# Editing a minibinder against a Tannerella NigD-like protein

The target is a NigD-like OB domain-containing protein from Tannerella.

Target sequence: MKGMNKTMAWIAAALLLACTTSCLEGGSNSVESDTVGIIRRESKEGKMVMDNPFPYGPFYSPTLSKLNEGACVLVHFTLDRDAAENSSTVVRSRGYSTVTISAQAEVEKYRIARFSDPGAPDTGKVLKDEVPIKNPANLVRGYVRGYLFVEHVLNQPSDQRNEWYLTYNPDAKAQTYLGKRTYDIYLRTTKRTTGTKTAVDMAVNSAYFIKSYFEEIARKEKSSGNNEAFYVRFNYVSGFQNGKPVWSRIERAMPVQISDILSNKG

Starting binder sequence: MSKMDKKELDRKVKRLEKKLIEMYYENIKLQDEAMEIYAEVEKMEDEDMKEFLKKQVIILSEILDIAEKIIRTGILILRAL

Predicted complex (target, then binder):
């Protein structure tokens, strides 16, 4: 497979070269989109900025000043790359781009736990008030400063709040999936508060501190000679049968670059 | 180099960065599609064709992973300019 990697790099480079047309030139240098991130107080001016997952660098907007350092957030933003405050020189000097945020919401923070940790849910039992997860449509939103941001889709009252659990087996060995060394993590949820409104399909975002888990796996993989990547895929409780949870698997696996994890970069 | 030249360079660099970011997201979509194709191949009854196609999808997945790394590096280089 190593000889294939060099050939694959040639092919990937050729595909990128084929995409060098300027047919996208007619659009503005403005981007309007959603992203997740974590609030940090930057050292030069003391402003609250938002650290984002790749491909965006940190964002500033005045509305972020209302948030506490360390808050996990979901924002709808507009970035005008042609604005003077977003010139490459200014962004490099400040360490952030300036955006307009039209909506922002805090994302609840959790942490991954081992199956063996105290309080970890028993994977073989249905939990009190457990809710099945239907369609995790856009499962992974990004990884920032040790937090994995995940979008979940549920049918529930819009005023219902849930408790979320992410766990792993510390004794698990990599499986080979799509030729990739792959590890499983396990997601489930319980109702924390009963909603009063009509149930609707809704997307809910949550953030999980997962850095120690990624470091644990990365060290195991590196000691076995893997210096590239490992992959992580979700299993989730999709229903109940005979009084037991039914676990479904999302075949899409998320890559984790070992060098990114072991260099203490987010 | 004049101030006008520096501003024009910055604009061109940012346009290229925007194109690379668009390619980054398109590559992610292709990775998702490759995984969907793999799941359908696993359902095939023809074992010889199944194994052949699984190998082809694995190769495609590796190409898309490499392309992602190239695009990511390109974006980071442009930001250093």
């Amino acid at each position: 497979m190593k000889g294939m990697n060099k050939t694959m790099a040639w092919i990937a480079a050729a595909l990128l070269l084929a995409c060098t047309t300027s047919c996208l030139e007619g659009g503005s240098n403005s981007v309007e989109s959603d992203t997740v991130g974590i609030i940090r107080r930057e050292s030069k001016e003391g402003k609250m900025v938002m650290d984002n997952p790749f491909p965006y660098g940190p964002f500033y907007s005045p509305t972020l000043s209302k948030l506490n350092e360390g808050a996990c957030v979901l924002v709808h933003f507009t970035l005008d790359r042609d604005a003077a405050e977003n010139s490459s020189t200014v962004v490099r000097s400040r360490g952030y781009s300036t955006v307009t945020i039209s909506a922002q919401a805090e994302v609840e923070k959790y942490r991954i736990a081992r199956f063996s940790d105290p309080g970890a849910p028993d994977t073989g039992k249905v939990l009190k008030d457990e809710v099945p997860i239907k369609n995790p449509a856009n499962l992974v939103r990004g990884y920032v400063r040790g937090y994995l941001f995940v979008e979940h889709v549920l049918n529930q009252p819009s005023d219902q709040r849930n408790e979320w659990y992410l766990t792993y087996n510390p004794d698990a060995k990599a499986q080979t999936y799509l030729g990739k060394r792959t590890y499983d993590i396990y997601l489930r949820t319980t109702k924390r508060t009963t909603g009063t409104k009509t149930a609707v399909d809704m997307a809910v975002n949550s953030a999980y501190f997962i850095k120690s888990y990624f470091e644990e796996i990365a060290r195991k993989e590196k000691s076995s000679g893997n210096n590239e990547a490992f992959y992580v895929r979700f299993n989730y409780v999709s229903g109940f049968q005979n009084g037991k949870p039914v676990w479904s698997r999302i075949e899409r696996a998320m890559p984790v670059q070992i060098s990114d994890i072991l260099s203490n970069k987010g | 180099m004049s101030k006008m030249d520096k501003k024009e360079l910055d604009r061109k660099v940012k346009r290229l960065e925007k194109k690379l970011i668009e390619m980054y997201y398109e590559n992610i979509k292709l990775q998702d599609e490759a995984m969907e194709i793999y799941a359908e191949v696993e359902k095939m009854e023809d074992e010889d064709m199944k194994e052949f196609l699984k190998k082809q999808v694995i190769i495609l997945s590796e190409i898309l992973d490499i392309a992602e790394k190239i695009i990511r590096t390109g974006i980071l280089i442009l930001r250093a300019l």

Every structure and binding effect described here is computed, not measured.

## Step 1: K14N/Y25F/A34V

In the binder's first helix, Lys14 touches target Arg81, Asn86, Ser87 and Ser88, Tyr25 rests on target Pro55, and Ala34 has no steady partner. Does K14N/Y25F/A34V increase binding, decrease it or leave it unchanged?

Prediction: Increased; this becomes the baseline. Asn14 hydrogen-bonds to the backbone of target Arg81 and Asn86, Phe25 adds target Tyr56, and Val34 stays free. Removing a positive charge beside arginine may help, as may the added aromatic packing.

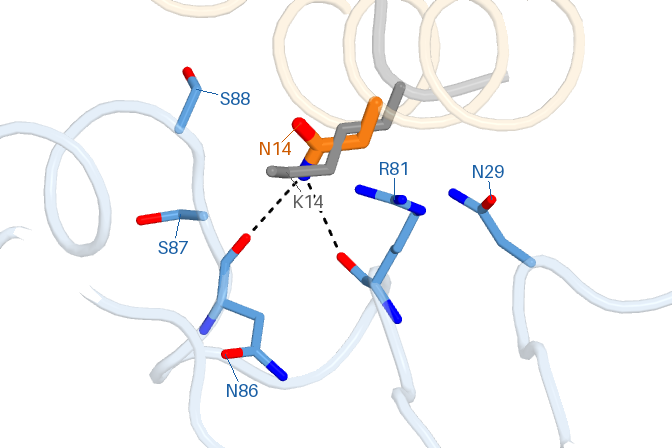
K14N near target Arg81, Asn86 and Ser88, with the old side chain gray, the new one orange and target residues blue. In every panel, a dashed line is a polar contact in that particular model; the text goes by what most predictions agree on, which may be fewer bonds.

## Step 2: I58L/I70V

In the second helix, Ile58 packs against target Leu178, and Ile70 against target Leu16. Rate I58L/I70V: helps, hurts or neutral?

Prediction: Neutral, so the baseline stays. Leu58 keeps its partner, while the shorter Val70 loses contact, suggesting that target Leu16 contributes little.

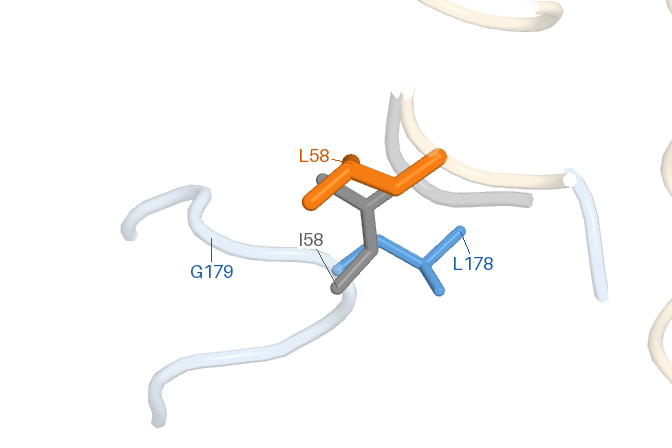
I58L beside target Leu178 and Gly179.

## Step 3: M35Y/R72E/A80M

Binder Met35 lies against target Leu178 and Arg252, Arg72 meets target Phe54, and Ala80 grazes target Arg92. Would M35Y/R72E/A80M be a gain or a loss for binding?

Prediction: A gain, and all three edits carry forward. Tyr35 adds target Tyr177, Lys180 and Glu251, Glu72 stays on Phe54, and Met80's backbone hydrogen-bonds to Arg92. The broad ring plausibly fills its site better, though no edit is tested alone.

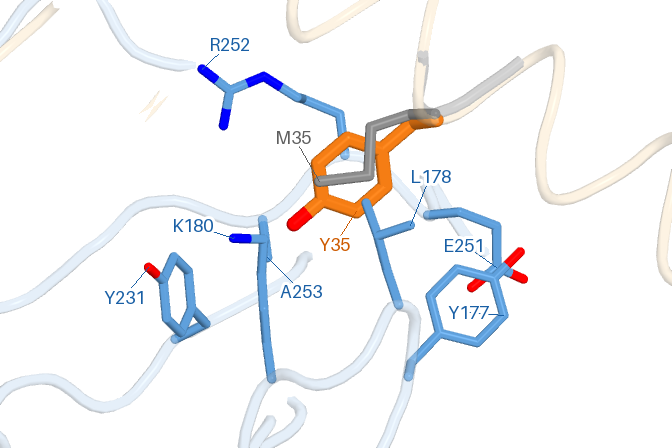
M35Y among target Tyr177, Leu178, Lys180, Glu251 and Arg252, with the old binder overlaid on the new pose.

## Step 4: D10S/N14S/V57E

Binder Asp10 brushes target Ser88, Asn14 bonds to target Arg81's backbone, and Val57 just reaches target Leu178. Would you expect D10S/N14S/V57E to destabilise the complex?

Prediction: Yes, severely; the edits are dropped. Ser10 still brushes Ser88, Ser14 bonds to target Asn29 and Arg81, and Glu57 forms a salt bridge with target Lys180. However, the pose shifts, and binder Tyr24 loses target Pro55 while Phe25 loses target Tyr56. The new polar contacts apparently cannot make up for that disruption.

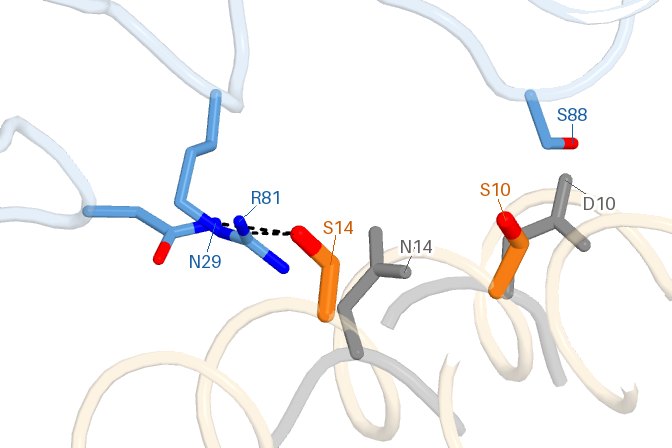
N14S and D10S near target Asn29, Arg81 and Ser88.

## Step 5: N14L/K29A/E33D

Binder Asn14 packs and hydrogen-bonds at target Arg81, whereas Lys29 and Glu33 have no regular partners. Does N14L/K29A/E33D bind more tightly than the baseline?

Prediction: No, about as tightly, and the baseline stands. Ala29 and Asp33 remain free. Leu14 keeps the packing without the hydrogen bond, which therefore seems dispensable.

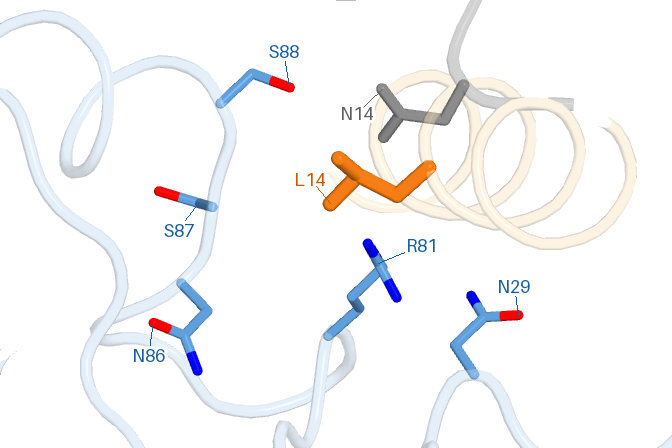
N14L near target Asn29, Arg81 and Asn86.

## Step 6: Y35F/Y38L/E42D

On the first helix, Tyr35 spans target Tyr177, Leu178, Lys180, Glu251 and Arg252. Binder Tyr38 shares the first two, and Glu42 skims Tyr177. Classify the effect of Y35F/Y38L/E42D on binding: increased, decreased or unchanged?

Prediction: Decreased, so nothing is kept. Leu38 and Asp42 fall out of contact, and Phe35 loses Tyr177 and Lys180. The smaller side chains probably leave this patch poorly covered.

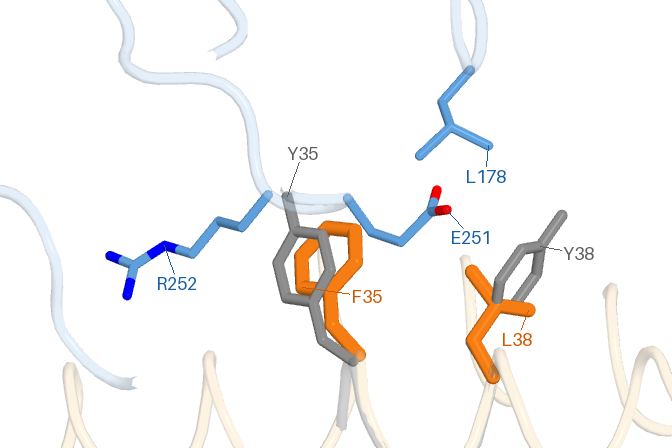
Y35F and Y38L near target Leu178, Glu251 and Arg252, with the old binder overlaid on the new pose.

## Step 7: E17S/F25Y/E72D

Binder Glu17 forms a salt bridge with target Arg81, Phe25 covers target Pro55 and Tyr56, and Glu72 touches target Phe54. Does E17S/F25Y/E72D help, hurt or make no difference?

Prediction: No real difference; the baseline remains. Ser17 gives up the bridge, Tyr25 retains only Pro55, and Asp72 still meets Phe54. Neither lost contact appears essential.

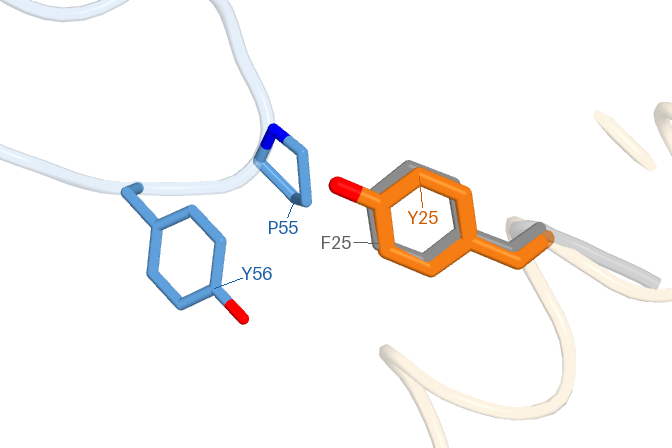
F25Y beside target Pro55 and Tyr56, with the old binder overlaid on the new pose.

## Step 8: L16Q/I21V/E72Q

Binder Leu16 has no lasting contact, Ile21 sits on target Pro55 and Tyr56, and Glu72 on target Phe54. Is L16Q/I21V/E72Q a gain or a loss for binding?

Prediction: Neither, and it is set aside. Gln16 stays free, Val21 holds Pro55 alone, and Gln72 keeps Phe54. Packing at position 72 seems not to require a charge.

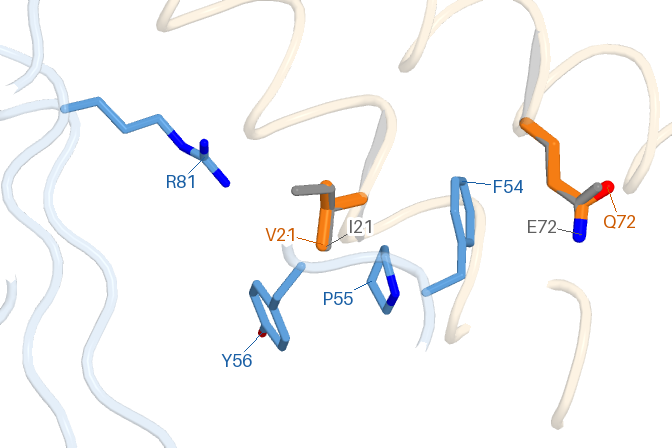
I21V and E72Q near target Phe54, Pro55 and Tyr56, with the old binder overlaid on the new pose.

## Step 9: N14H/K18R

Binder Asn14 engages target Arg81, while Lys18 bonds to target Ser28's backbone and lies along target Asn29 and Val31. Would N14H/K18R destabilise the complex?

Prediction: No, stability likely stays the same, as does the baseline. His14 keeps Arg81 and adds target Ser87 and Ser88. Arg18 retains the hydrogen bond but not the packing, so gains and losses may cancel.

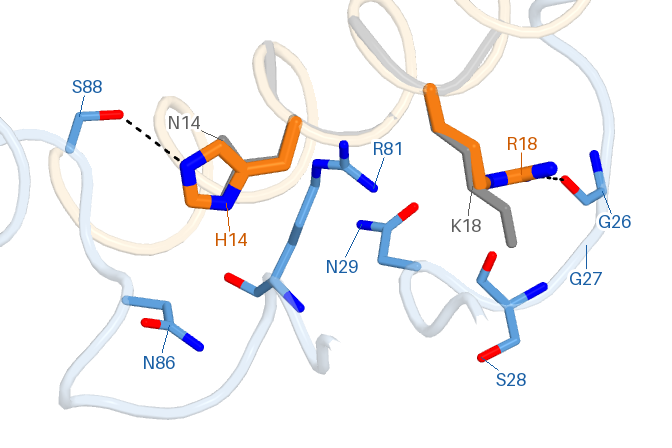
K18R and N14H near target Ser28, Asn29, Arg81 and Ser88, with the old binder overlaid on the new pose.

## Step 10: N14E/Y35L/R79W

Binder Asn14 meets target Arg81, Tyr35 covers the patch around target Leu178, and Arg79 hydrogen-bonds to target Pro55's backbone. Does N14E/Y35L/R79W bind more tightly than the baseline?

Prediction: No, far less tightly, and it is discarded. Glu14 switches to target Ser88, Leu35 loses target Leu178 and Lys180, and Trp79 trades its hydrogen bond for packing on target Phe54 and Pro55. Losing the ring at 35 is a plausible cause, but all three sites change together.

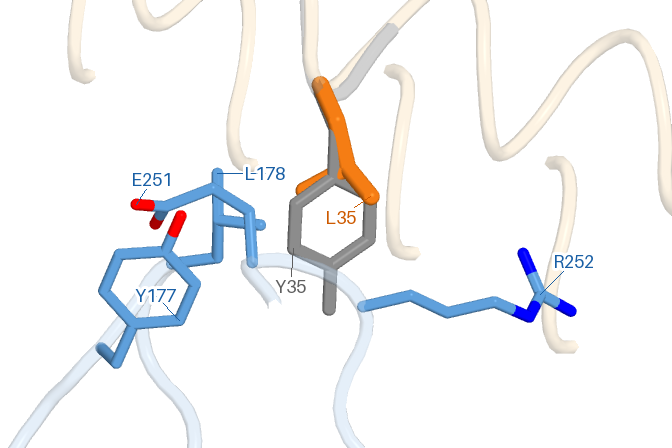
Y35L among target Tyr177, Leu178, Glu251 and Arg252, with the old binder overlaid on the new pose.

## Step 11: K29I/Y35F/R79Y

Binder Lys29 is unpartnered, Tyr35 lies across the target's Leu178 patch, and Arg79 bonds to target Pro55. With K29I/Y35F/R79Y, is binding increased, decreased or unchanged?

Prediction: Unchanged, so the baseline holds. Ile29 stays free, and Tyr79 preserves the backbone bond. Phe35 keeps all of tyrosine's partners and adds target Ala253. The hydroxyl thus looks optional, which points toward Y38L or E42D as the cost in step 6.

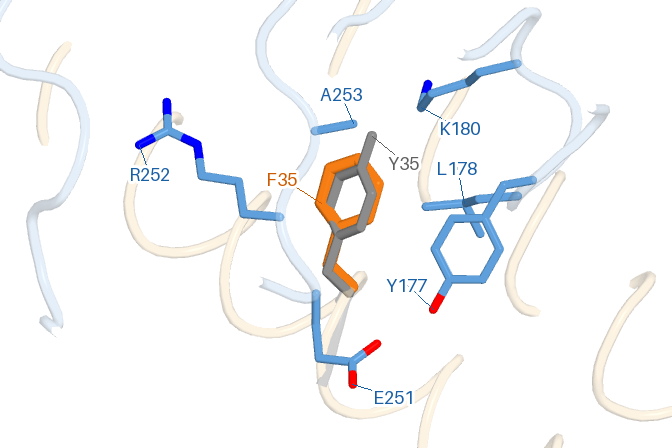
Y35F among target Tyr177, Leu178, Lys180, Arg252 and Ala253, with the old binder overlaid on the new pose.

## Step 12: E45S/E68K

Neither Glu45, in the binder's connecting loop, nor Glu68, in its second helix, steadily touches the target. Rate E45S/E68K: helps, hurts or neutral?

Prediction: Helps, giving a new baseline. Ser45 remains free and Lys68 only grazes target Pro255, so their own contacts explain little. Neighbouring binder Lys69 picks up a salt bridge to target Glu228, perhaps aided by the removal of nearby negative charge.

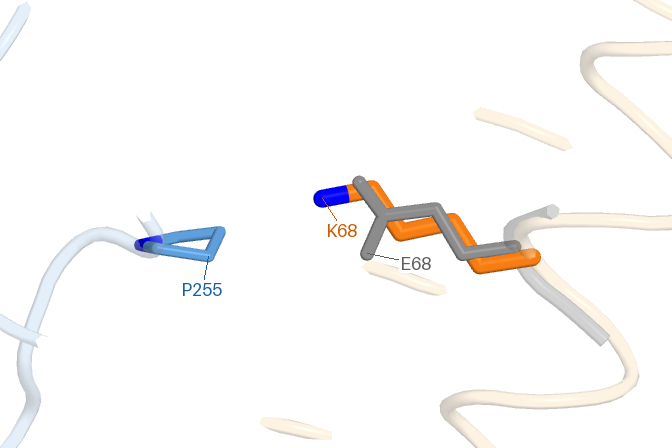
E68K near target Pro255.

## Step 13: K12E/V57L/L76N

Binder Lys12 has no stable partner, Val57 lightly touches target Leu178, and Leu76 packs against target Phe54. Would K12E/V57L/L76N be a gain or a loss for binding?

Prediction: A large loss, and the edits are dropped. No reliable bound arrangement emerges, so new contacts cannot be read. Polar asparagine may suit Phe54 poorly, although the charge reversal at 12 could also matter.

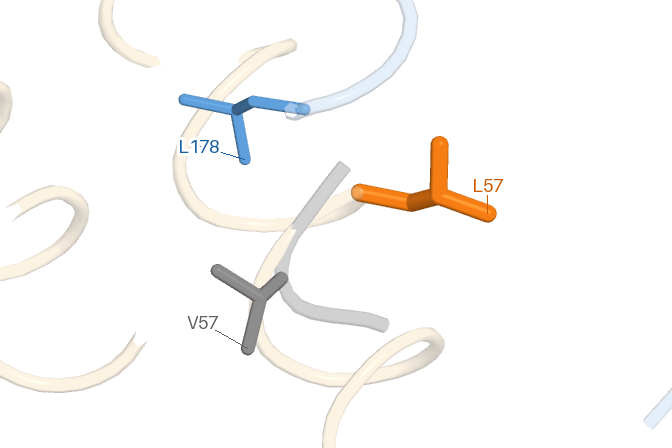
V57L near target Leu178, with the variant overlaid on the earlier design's pose.

## Step 14: D5T/E33I/V57L

Binder Asp5 and Glu33 lack steady contacts, and Val57 skims target Leu178. Would you expect D5T/E33I/V57L to destabilise the complex?

Prediction: No, stability is likely similar, and the baseline stays. Thr5 is free, Ile33 brushes target Leu15, and Leu57 still only skims Leu178. V57L appears tolerated, implicating K12E, L76N or both in step 13.

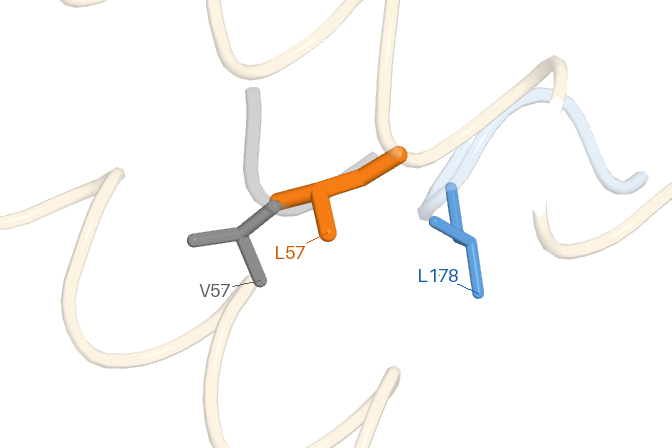
V57L beside target Leu178.

## What the target wants

The best design comes from step 12 and carries K14N/Y25F/A34V/M35Y/E45S/E68K/R72E/A80M. It is predicted to bind far better than the starting binder, with a confidently modelled interface.

Final binder sequence: MSKMDKKELDRKVNRLEKKLIEMYFENIKLQDEVYEIYAEVEKMSDEDMKEFLKKQVIILSEILDIAKKIIETGILILRML

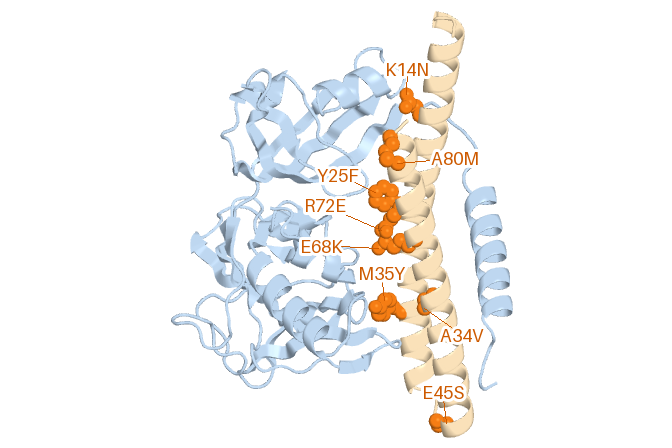
The final complex, with the target pale blue, the binder pale orange and side chains that differ from the start as orange spheres.

The predictions favor covering two target patches. Around target Tyr177, Leu178 and Arg252, they favor tyrosine or phenylalanine at binder position 35 and tyrosine at 38, supported by nonpolar residues at 34 and 58. At target Phe54, Pro55 and Tyr56, they favor nonpolar or aromatic side chains at binder positions 21, 24, 25, 75 and 76, with a hydrogen-bond donor at 79.

Binder Asp32, Asp65 and Lys69 add modelled salt bridges to target Arg252, Lys180 and Glu228, respectively. Binder position 14 accepts asparagine, leucine or histidine packed against target Arg81, and position 72 accepts glutamate, aspartate or glutamine.

The predictions argue against replacing the rings at 35 and 38 with leucine, making 76 polar, placing serine or glutamate at 14, or adding an acid at 12 or 57. Each warning comes from combined edits, so individual blame remains uncertain.